The target was the N-terminal phage integrase SAM-like domain-containing protein from Bacillota.

Target sequence: MTFADFIQLYMKDFEERVKPSTKANKVHPIELKIILFFGKKVLEGIKPTDVHKWQNELKNYRNKNSEGYSETYLRSINNQLTAIFNYAVKYYGLKENPCHKAGTSL

Starting nanobody, numbered sequentially along its chain: QVQLQESGGGLVQPGGSLRLSCAASGDTSSILVQGWYRQSPGKQRELVATITIGGTTHHVYSVKGRFTISRENAKNAWYLQMNSLKPEDTGVYYCHAAESLSSSSWGQGTQVTVSS

The two are predicted to dock like this:
Amino acid sequence: MTFADFIQLYMKDFEERVKPSTKANKVHPIELKIILFFGKKVLEGIKPTDVHKWQNELKNYRNKNSEGYSETYLRSINNQLTAIFNYAVKYYGLKENPCHKAGTSL
Amino acid sequence: QVQLQESGGGLVQPGGSLRLSCAASGDTSSILVQGWYRQSPGKQRELVATITIGGTTHHVYSVKGRFTISRENAKNAWYLQMNSLKPEDTGVYYCHAAESLSSSSWGQGTQVTVSS
């Protein structure tokens, strides 16, 4: 199953556990950055090197005003990805969380 | 390749409503994020709303509470319900489909004019 297939299952379970306002305010911006990078990858094939590459792409992003993401926002995005993979390890048979060996360059 | 076609634009009075539709064809299974953007004369194209494959929506502050993005996966279509329209909402509205951080597709645009 792809990461995009998994995130649909994850988001369904998340929605059942949280209030709608919490879902709308906390999840969408982070989900967007994660989904667009990992979405087409096979879940079990995502490696620490993929996570590191993703972290570097976010760290190097600049908007039209040459502004990058804050360190706090980057840390929050990384924590969200870590939580998603922890869920996959716990409930969906993933052997290990690739975020644990990717380092924290964010 | 994904092809996008907008419909539903037009002329409307302040306070009025319009519903924009985007129909996608081609490799639609590759789409991860669907959205609407707009461009006013003399300004850059700006985000209006997005919906992810996970079902989470986002609306920019200026349209929150007035515009609602929605999706029909069975039809490969998404919509923008625009209520309480204001003159500053005037512009060309584009649907957008993102397949990755570096790959996306745009529609040709539909004109929305809010004028008394």

All structures and binding effects described here came from computation rather than measurement.

Step 1 was S100Q, in the binder's CDR3, where serine only grazed the target's Leu36. The prediction was that S100Q greatly weakened binding. No reliable placement of the binder emerged, so there were no new contacts to interpret. The long glutamine may have been hard to accommodate, but the starting design remained the baseline whatever the cause.

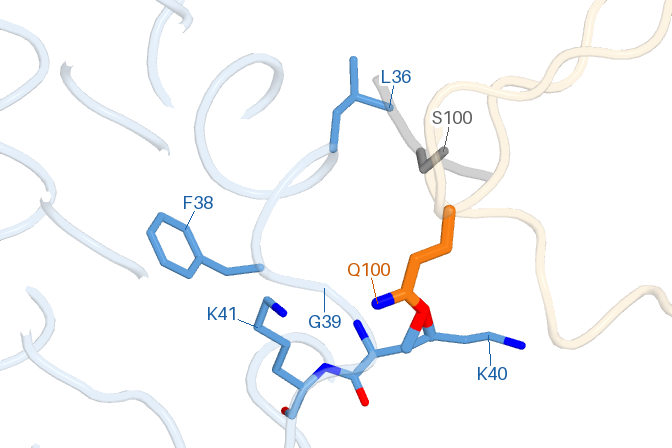
S100Q, with the old side chain in gray, the new one in orange, and target residues including Leu36, Phe38 and Lys40 in blue. Dashes in these pictures mark polar contacts in a single prediction; some don't hold up in repeat predictions, and the text doesn't count them.

Step 2 was T50L, in CDR2, where threonine formed a hydrogen bond with the target's His28. The modelled interface after T50L was less stable, and the mutation was dropped. Leucine made only faint contact with the target's Leu32, and nearby binder contacts were rearranged. Lacking a hydroxyl, it probably gave up a useful polar interaction for very little packing.

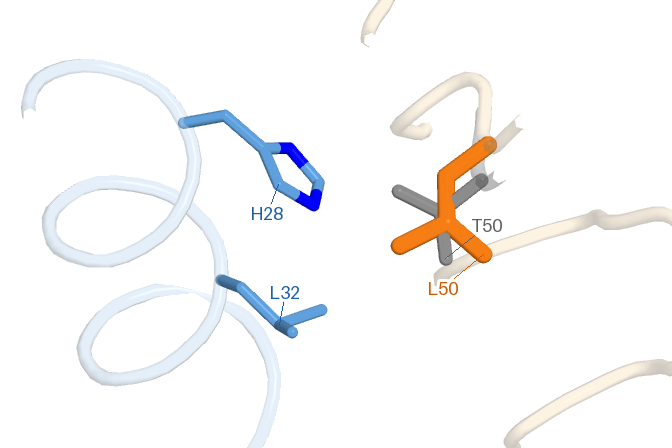
T50L beside the target's His28 and Leu32.

Step 3 was V33I/E99Y. In CDR1, Val33 rested against the target's Leu32 and Leu36, while in CDR3, Glu99 had a backbone hydrogen bond with the target's Lys40. Grafting the pair onto the baseline improved its predicted grip, and both mutations were carried forward.

The binder shifted. Ile33 added the target's Ile35 to its hydrophobic partners, and Tyr99 just brushed the target's Leu36. The target's Lys40 now had a backbone hydrogen bond with binder Ser29 and packed against binder Leu32 and Ile53. The new seating may have been the advantage, but neither mutation could be credited alone.

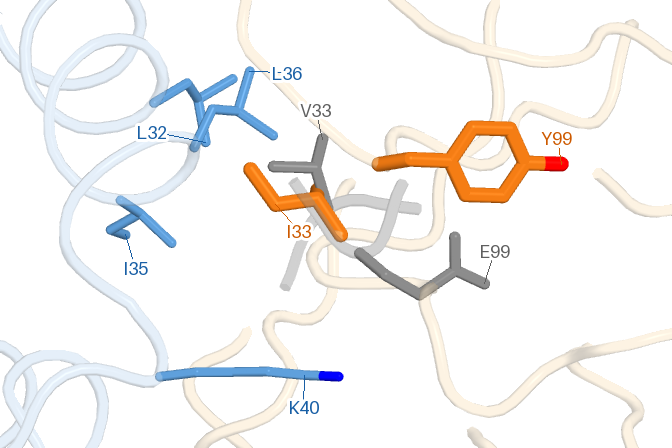
V33I/E99Y with the target's Leu32, Ile35, Leu36 and Lys40.

Step 4 was S29N/L101F. Binder Ser29 held the backbone hydrogen bond with Lys40, and Leu101 in CDR3 lay against the target's Lys33, Leu36, Phe37, Glu57 and Leu58. In the model, this variant performed far worse than the baseline and was discarded. It yielded no dependable complex. A rigid phenyl ring might have fitted poorly where leucine sat, though asparagine could also have disturbed CDR1.

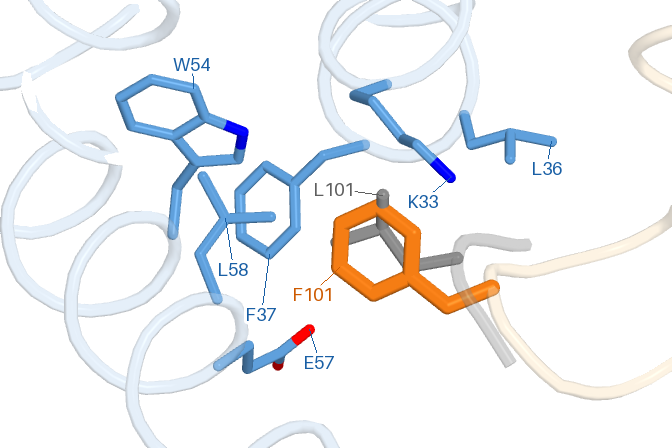
L101F among the target's Lys33, Leu36, Phe37, Trp54, Glu57 and Leu58.

Step 5 was I33A, shortening the binder side chain that touched the target's Leu32, Ile35 and Leu36. In silico, I33A left affinity about the same, and the baseline kept isoleucine. Alanine scarcely reached the two leucines, but the binder moved again: its own Leu32 regained the target's Ile35 and Gly39, and its framework Gln44 recovered a hydrogen bond with the target's Lys64. These gains plausibly offset the losses, suggesting that a large side chain at position 33 was not essential.

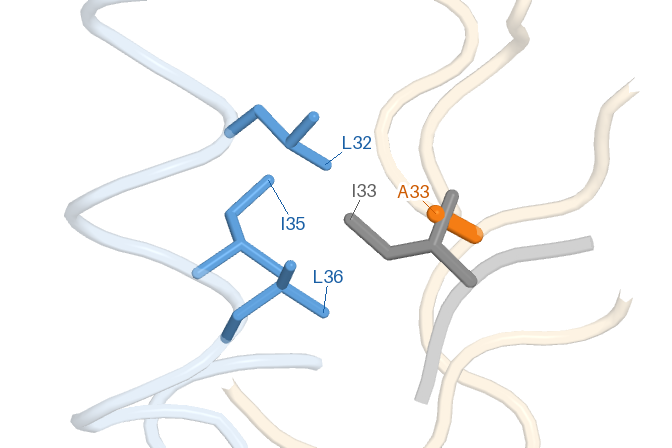
I33A facing the target's Leu32, Ile35 and Leu36.

Step 6 was T52I, in CDR2, where threonine now leaned on the target's Ile35. The change was predicted to help binding and entered the baseline. Isoleucine kept that contact and also reached the target's Gln8, while binder Thr56 gained backbone and side-chain hydrogen bonds with the same glutamine. The longer, nonpolar side chain probably filled the space better and settled the loop against the helix carrying Gln8.

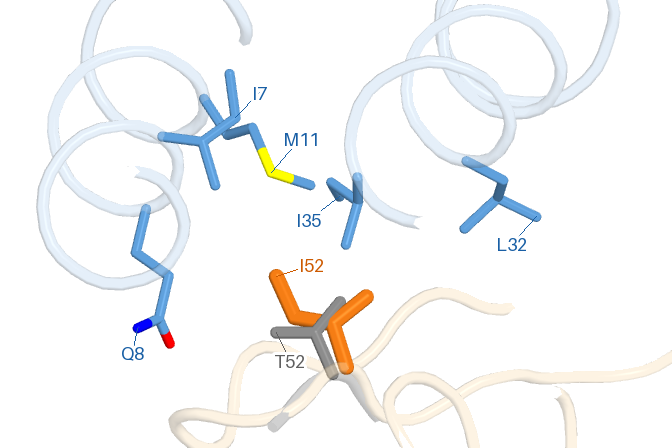
T52I near the target's Ile7, Gln8, Met11, Leu32 and Ile35.

Step 7 was G54S, at a CDR2 glycine in marginal contact with the target's Gln8. The expectation from the model was that G54S weakened binding, so glycine stayed. Serine packed against Gln8, but binder Ile52 lost its contact there and Thr56 lost its hydrogen bonds. Even a small side chain may have crowded the loop or restricted a backbone shape that glycine allowed.

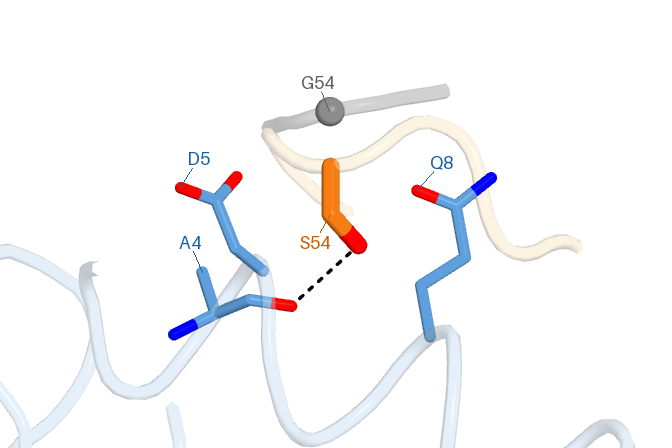
G54S next to the target's Ala4, Asp5 and Gln8.

Step 8 was S100T, at the CDR3 serine that skimmed the target's Leu36. The computed interface after S100T was less stable, and the mutation was set aside. Threonine touched Leu36 just as lightly. Elsewhere, the backbone bond with Lys40 passed from binder Ser29 to Ser30, and Thr56 lost some of its hold on Gln8. Branching next to the backbone might have altered the loop, but the local contacts did not explain the result.

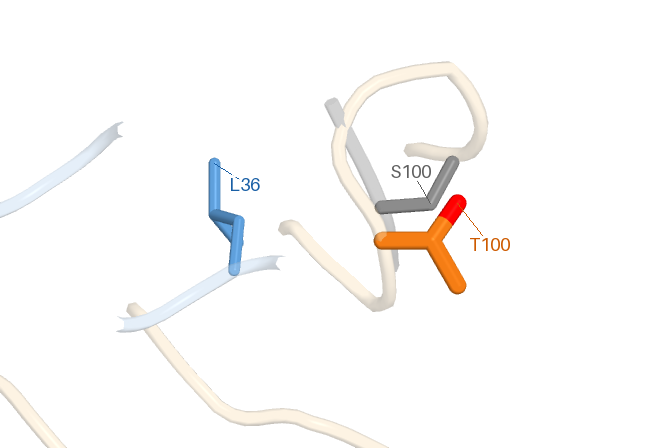
S100T alongside the target's Leu36.

Step 9 was I33P/T50I. Binder Ile33 sat on the target's Leu32, Ile35 and Leu36, and Thr50 was hydrogen-bonded to the target's His28. Adding these mutations sharply loosened the baseline's predicted grip, and neither was kept. The model could not place the binder with confidence. Proline removes a backbone hydrogen-bond donor and constrains the chain, while isoleucine lacks threonine's hydroxyl, so either or both could have been responsible.

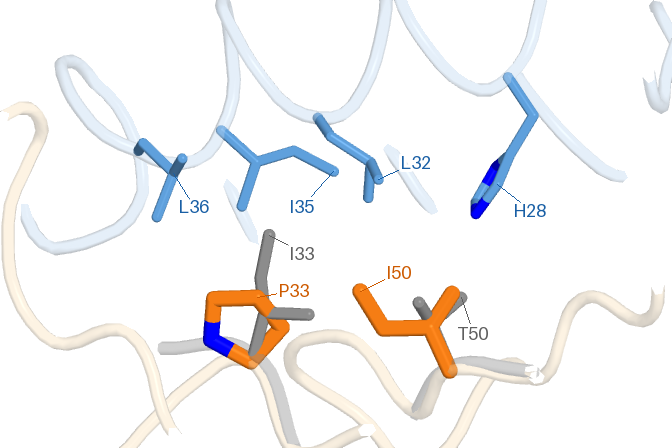
I33P/T50I laid onto the earlier design's pose, with the target's His28, Leu32, Ile35 and Leu36.

Step 10 was I52V, trimming one carbon from the binder residue that spanned the target's Gln8 and Ile35. Against the target, the variant was computed to perform worse than the baseline, which retained Ile52. Valine still met Ile35 but fell short of Gln8, and the backbone bond with Gln8 moved from binder Thr56 to Gly54. Valine is about the size of the original threonine, so reach apparently mattered here as well as hydrophobicity.

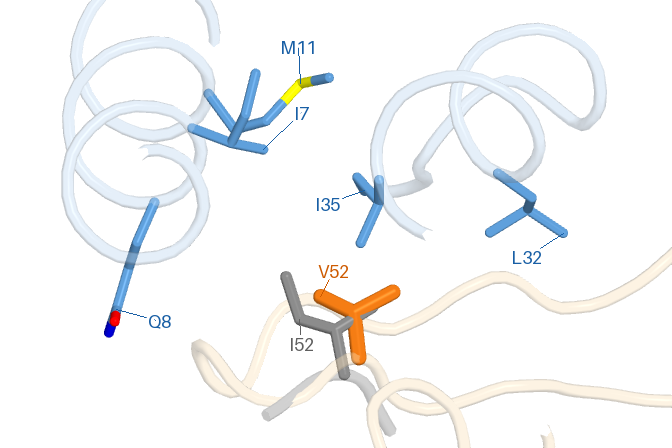
I52V with the target's Ile7, Gln8, Met11, Leu32 and Ile35.

Step 11 was T56Y, in CDR2, where threonine packed on the target's Gln8 and hydrogen-bonded to it through both backbone and side chain. In silico, T56Y raised affinity, and it joined the baseline. Tyrosine preserved the backbone bond, lay along the target's Gln8, Met11, Lys12 and Glu15, and formed a hydrogen bond with Glu15. Its ring probably suited this helix face because it could cover methionine and the carbon-rich stems of polar residues while offering a hydroxyl to the acid.

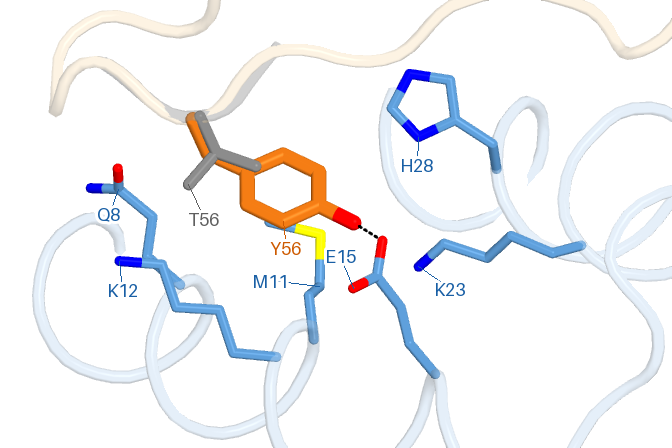
T56Y and the target's Gln8, Met11, Lys12, Glu15, Lys23 and His28.

Step 12 was S100N, again at the binder serine on the fringe of the target's Leu36. The change was predicted to be roughly neutral for binding and was not adopted. Asparagine made the same slight contact. Since glutamine and threonine had fared worse, the position seemed to tolerate short polar side chains that do not branch at the first carbon, although the contacts did not show why.

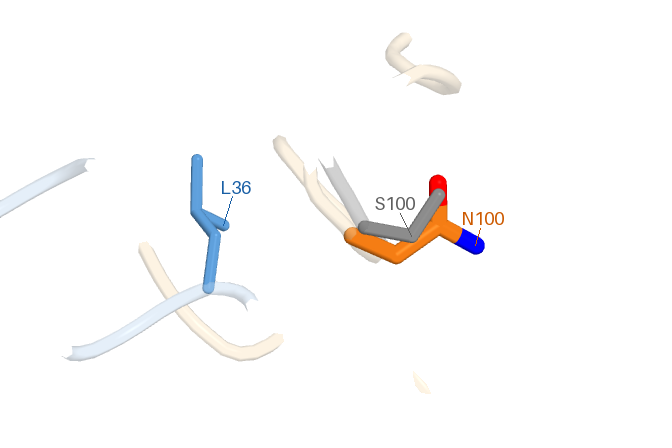
S100N beside the target's Leu36.

Step 13 was I52R, replacing the binder isoleucine that lay against the target's Gln8 and Ile35. The model's estimate was that I52R weakened binding severely, and it was rejected. Arginine still touched Ile35, and it made a salt bridge with the target's Glu31 and a hydrogen bond with His28. However, binder Thr50 lost its own bond to His28, and Gly55 and Tyr56 lost their backbone bonds with Gln8. The long, charged side chain probably disrupted more than its new interactions repaid.

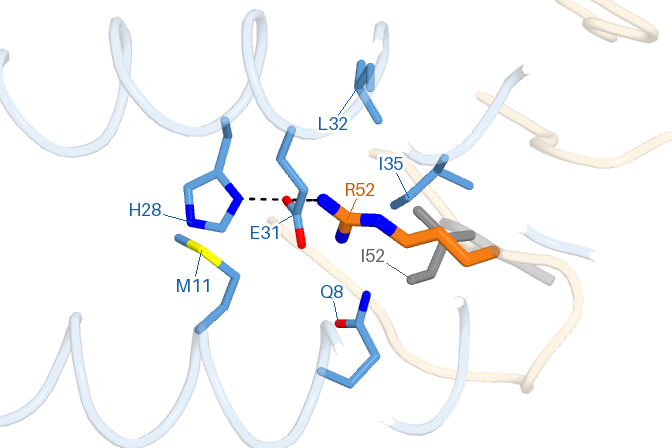
I52R among the target's Gln8, Met11, His28, Glu31, Leu32 and Ile35.

Step 14 was A98V, in CDR3, where alanine packed against the target's Leu36. The predicted interface after A98V was much less stable, so alanine remained. Valine also met Leu36, and binder Leu101 picked up the target's Tyr61. But binder Ile33 came away from Ile35, and Ile52 and Gly55 lost interactions with Gln8. The extra bulk likely acted as a wedge at a spot that a methyl group already filled.

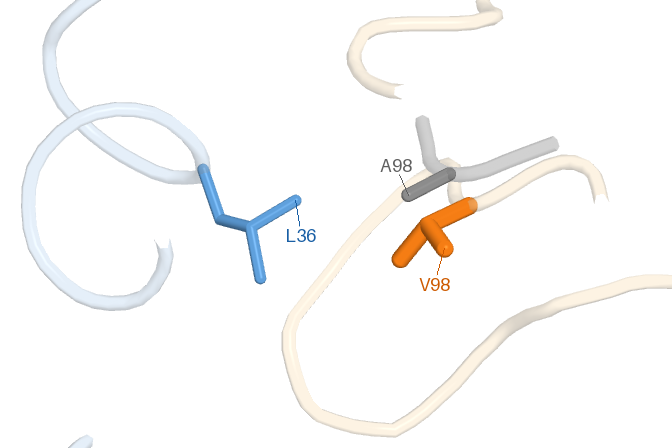
A98V against the target's Leu36.

Step 15 was H58M, at a CDR2 histidine that contacted the target's Lys23, Ala24 and His28. Grafting H58M onto the baseline loosened its computed grip, and the mutation was left out. Methionine lay instead against the target's Met11 and Leu32. Binder Thr50 lost its bond to His28, and the binder's framework Tyr61 gained the target's Ala24 but lost Pro20. The flat histidine ring may have supported the arrangement around His28 in a way that a flexible chain could not.

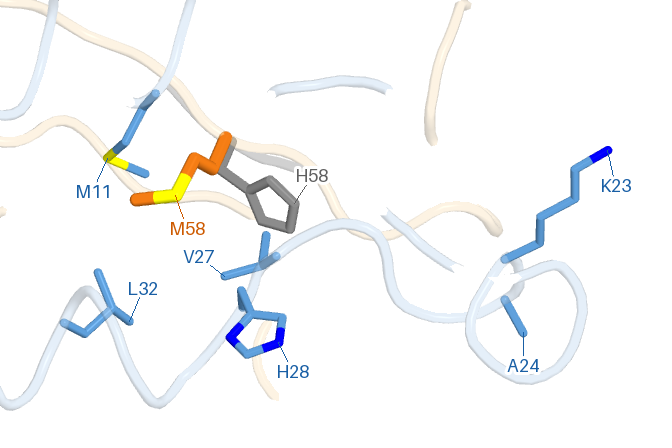
H58M with the target's Met11, Lys23, Ala24, Val27, His28 and Leu32.

Step 16 was I33V/L101Y. Binder Ile33 covered the target's Leu32, Ile35 and Leu36, while Leu101 nestled among the target's Lys33, Leu36, Phe37, Glu57 and Leu58. In the prediction, this variant performed worse than the baseline and was not retained. Valine no longer reached Ile35. Tyrosine made a backbone-to-backbone hydrogen bond with Leu36 and packed on Leu36 and Phe37, but missed leucine's other partners. Because alanine had been tolerated at position 33, tyrosine was the likelier cause, though it was never tested alone.

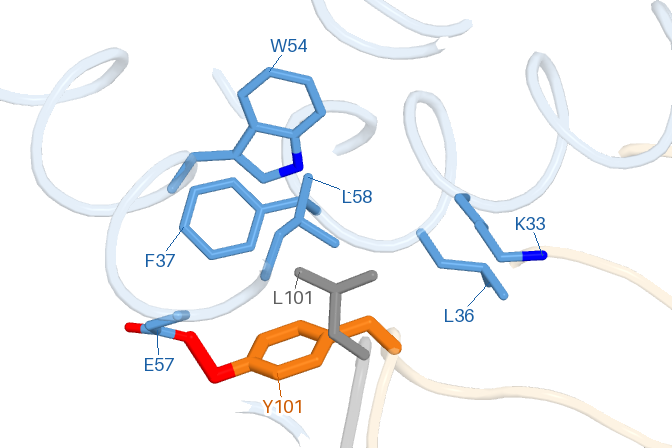
L101Y near the target's Lys33, Leu36, Phe37, Trp54, Glu57 and Leu58.

The best design overall was the baseline set in step 11, carrying V33I/T52I/T56Y/E99Y. It was predicted to bind far better than the starting nanobody, with a confidently modelled interface.

Final sequence: QVQLQESGGGLVQPGGSLRLSCAASGDTSSILIQGWYRQSPGKQRELVATIIIGGYTHHVYSVKGRFTISRENAKNAWYLQMNSLKPEDTGVYYCHAAYSLSSSSWGQGTQVTVSS

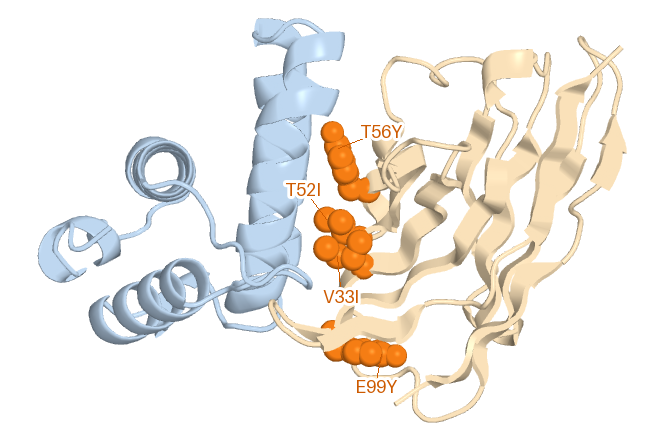
The whole final complex, with the target in pale blue, the binder in pale orange, and the side chains that differ from the start as orange spheres.

For this target, the predictions favored a binder whose CDR2 fitted closely around the target's Gln8 and His28. That meant isoleucine at 52 to span Gln8 and Ile35, glycine at 54, and tyrosine at 56 to lie along the helix and bond with Glu15. Threonine at 50 supplied a hydrogen bond to His28, supported by histidine at 58.

The target's hydrophobic patch around Leu36 was best met, in these models, by a small alanine at binder position 98 and leucine at 101, with Ser29 and Leu32 of CDR1 holding the target's Lys40. Position 33 accepted isoleucine or alanine, and position 100 serine or asparagine. Tyr99 arrived in a favorable pair, but its own contribution was unresolved.

The predictions argued against leucine at 50, a shorter side chain or arginine at 52, serine at 54, methionine at 58, added bulk at 98, and glutamine or threonine at 100. Aromatics at 101, proline at 33 and asparagine at 29 were suspect, although each appeared only with another mutation. In general, new contacts were favored when they left the existing hold on Gln8 and His28 intact.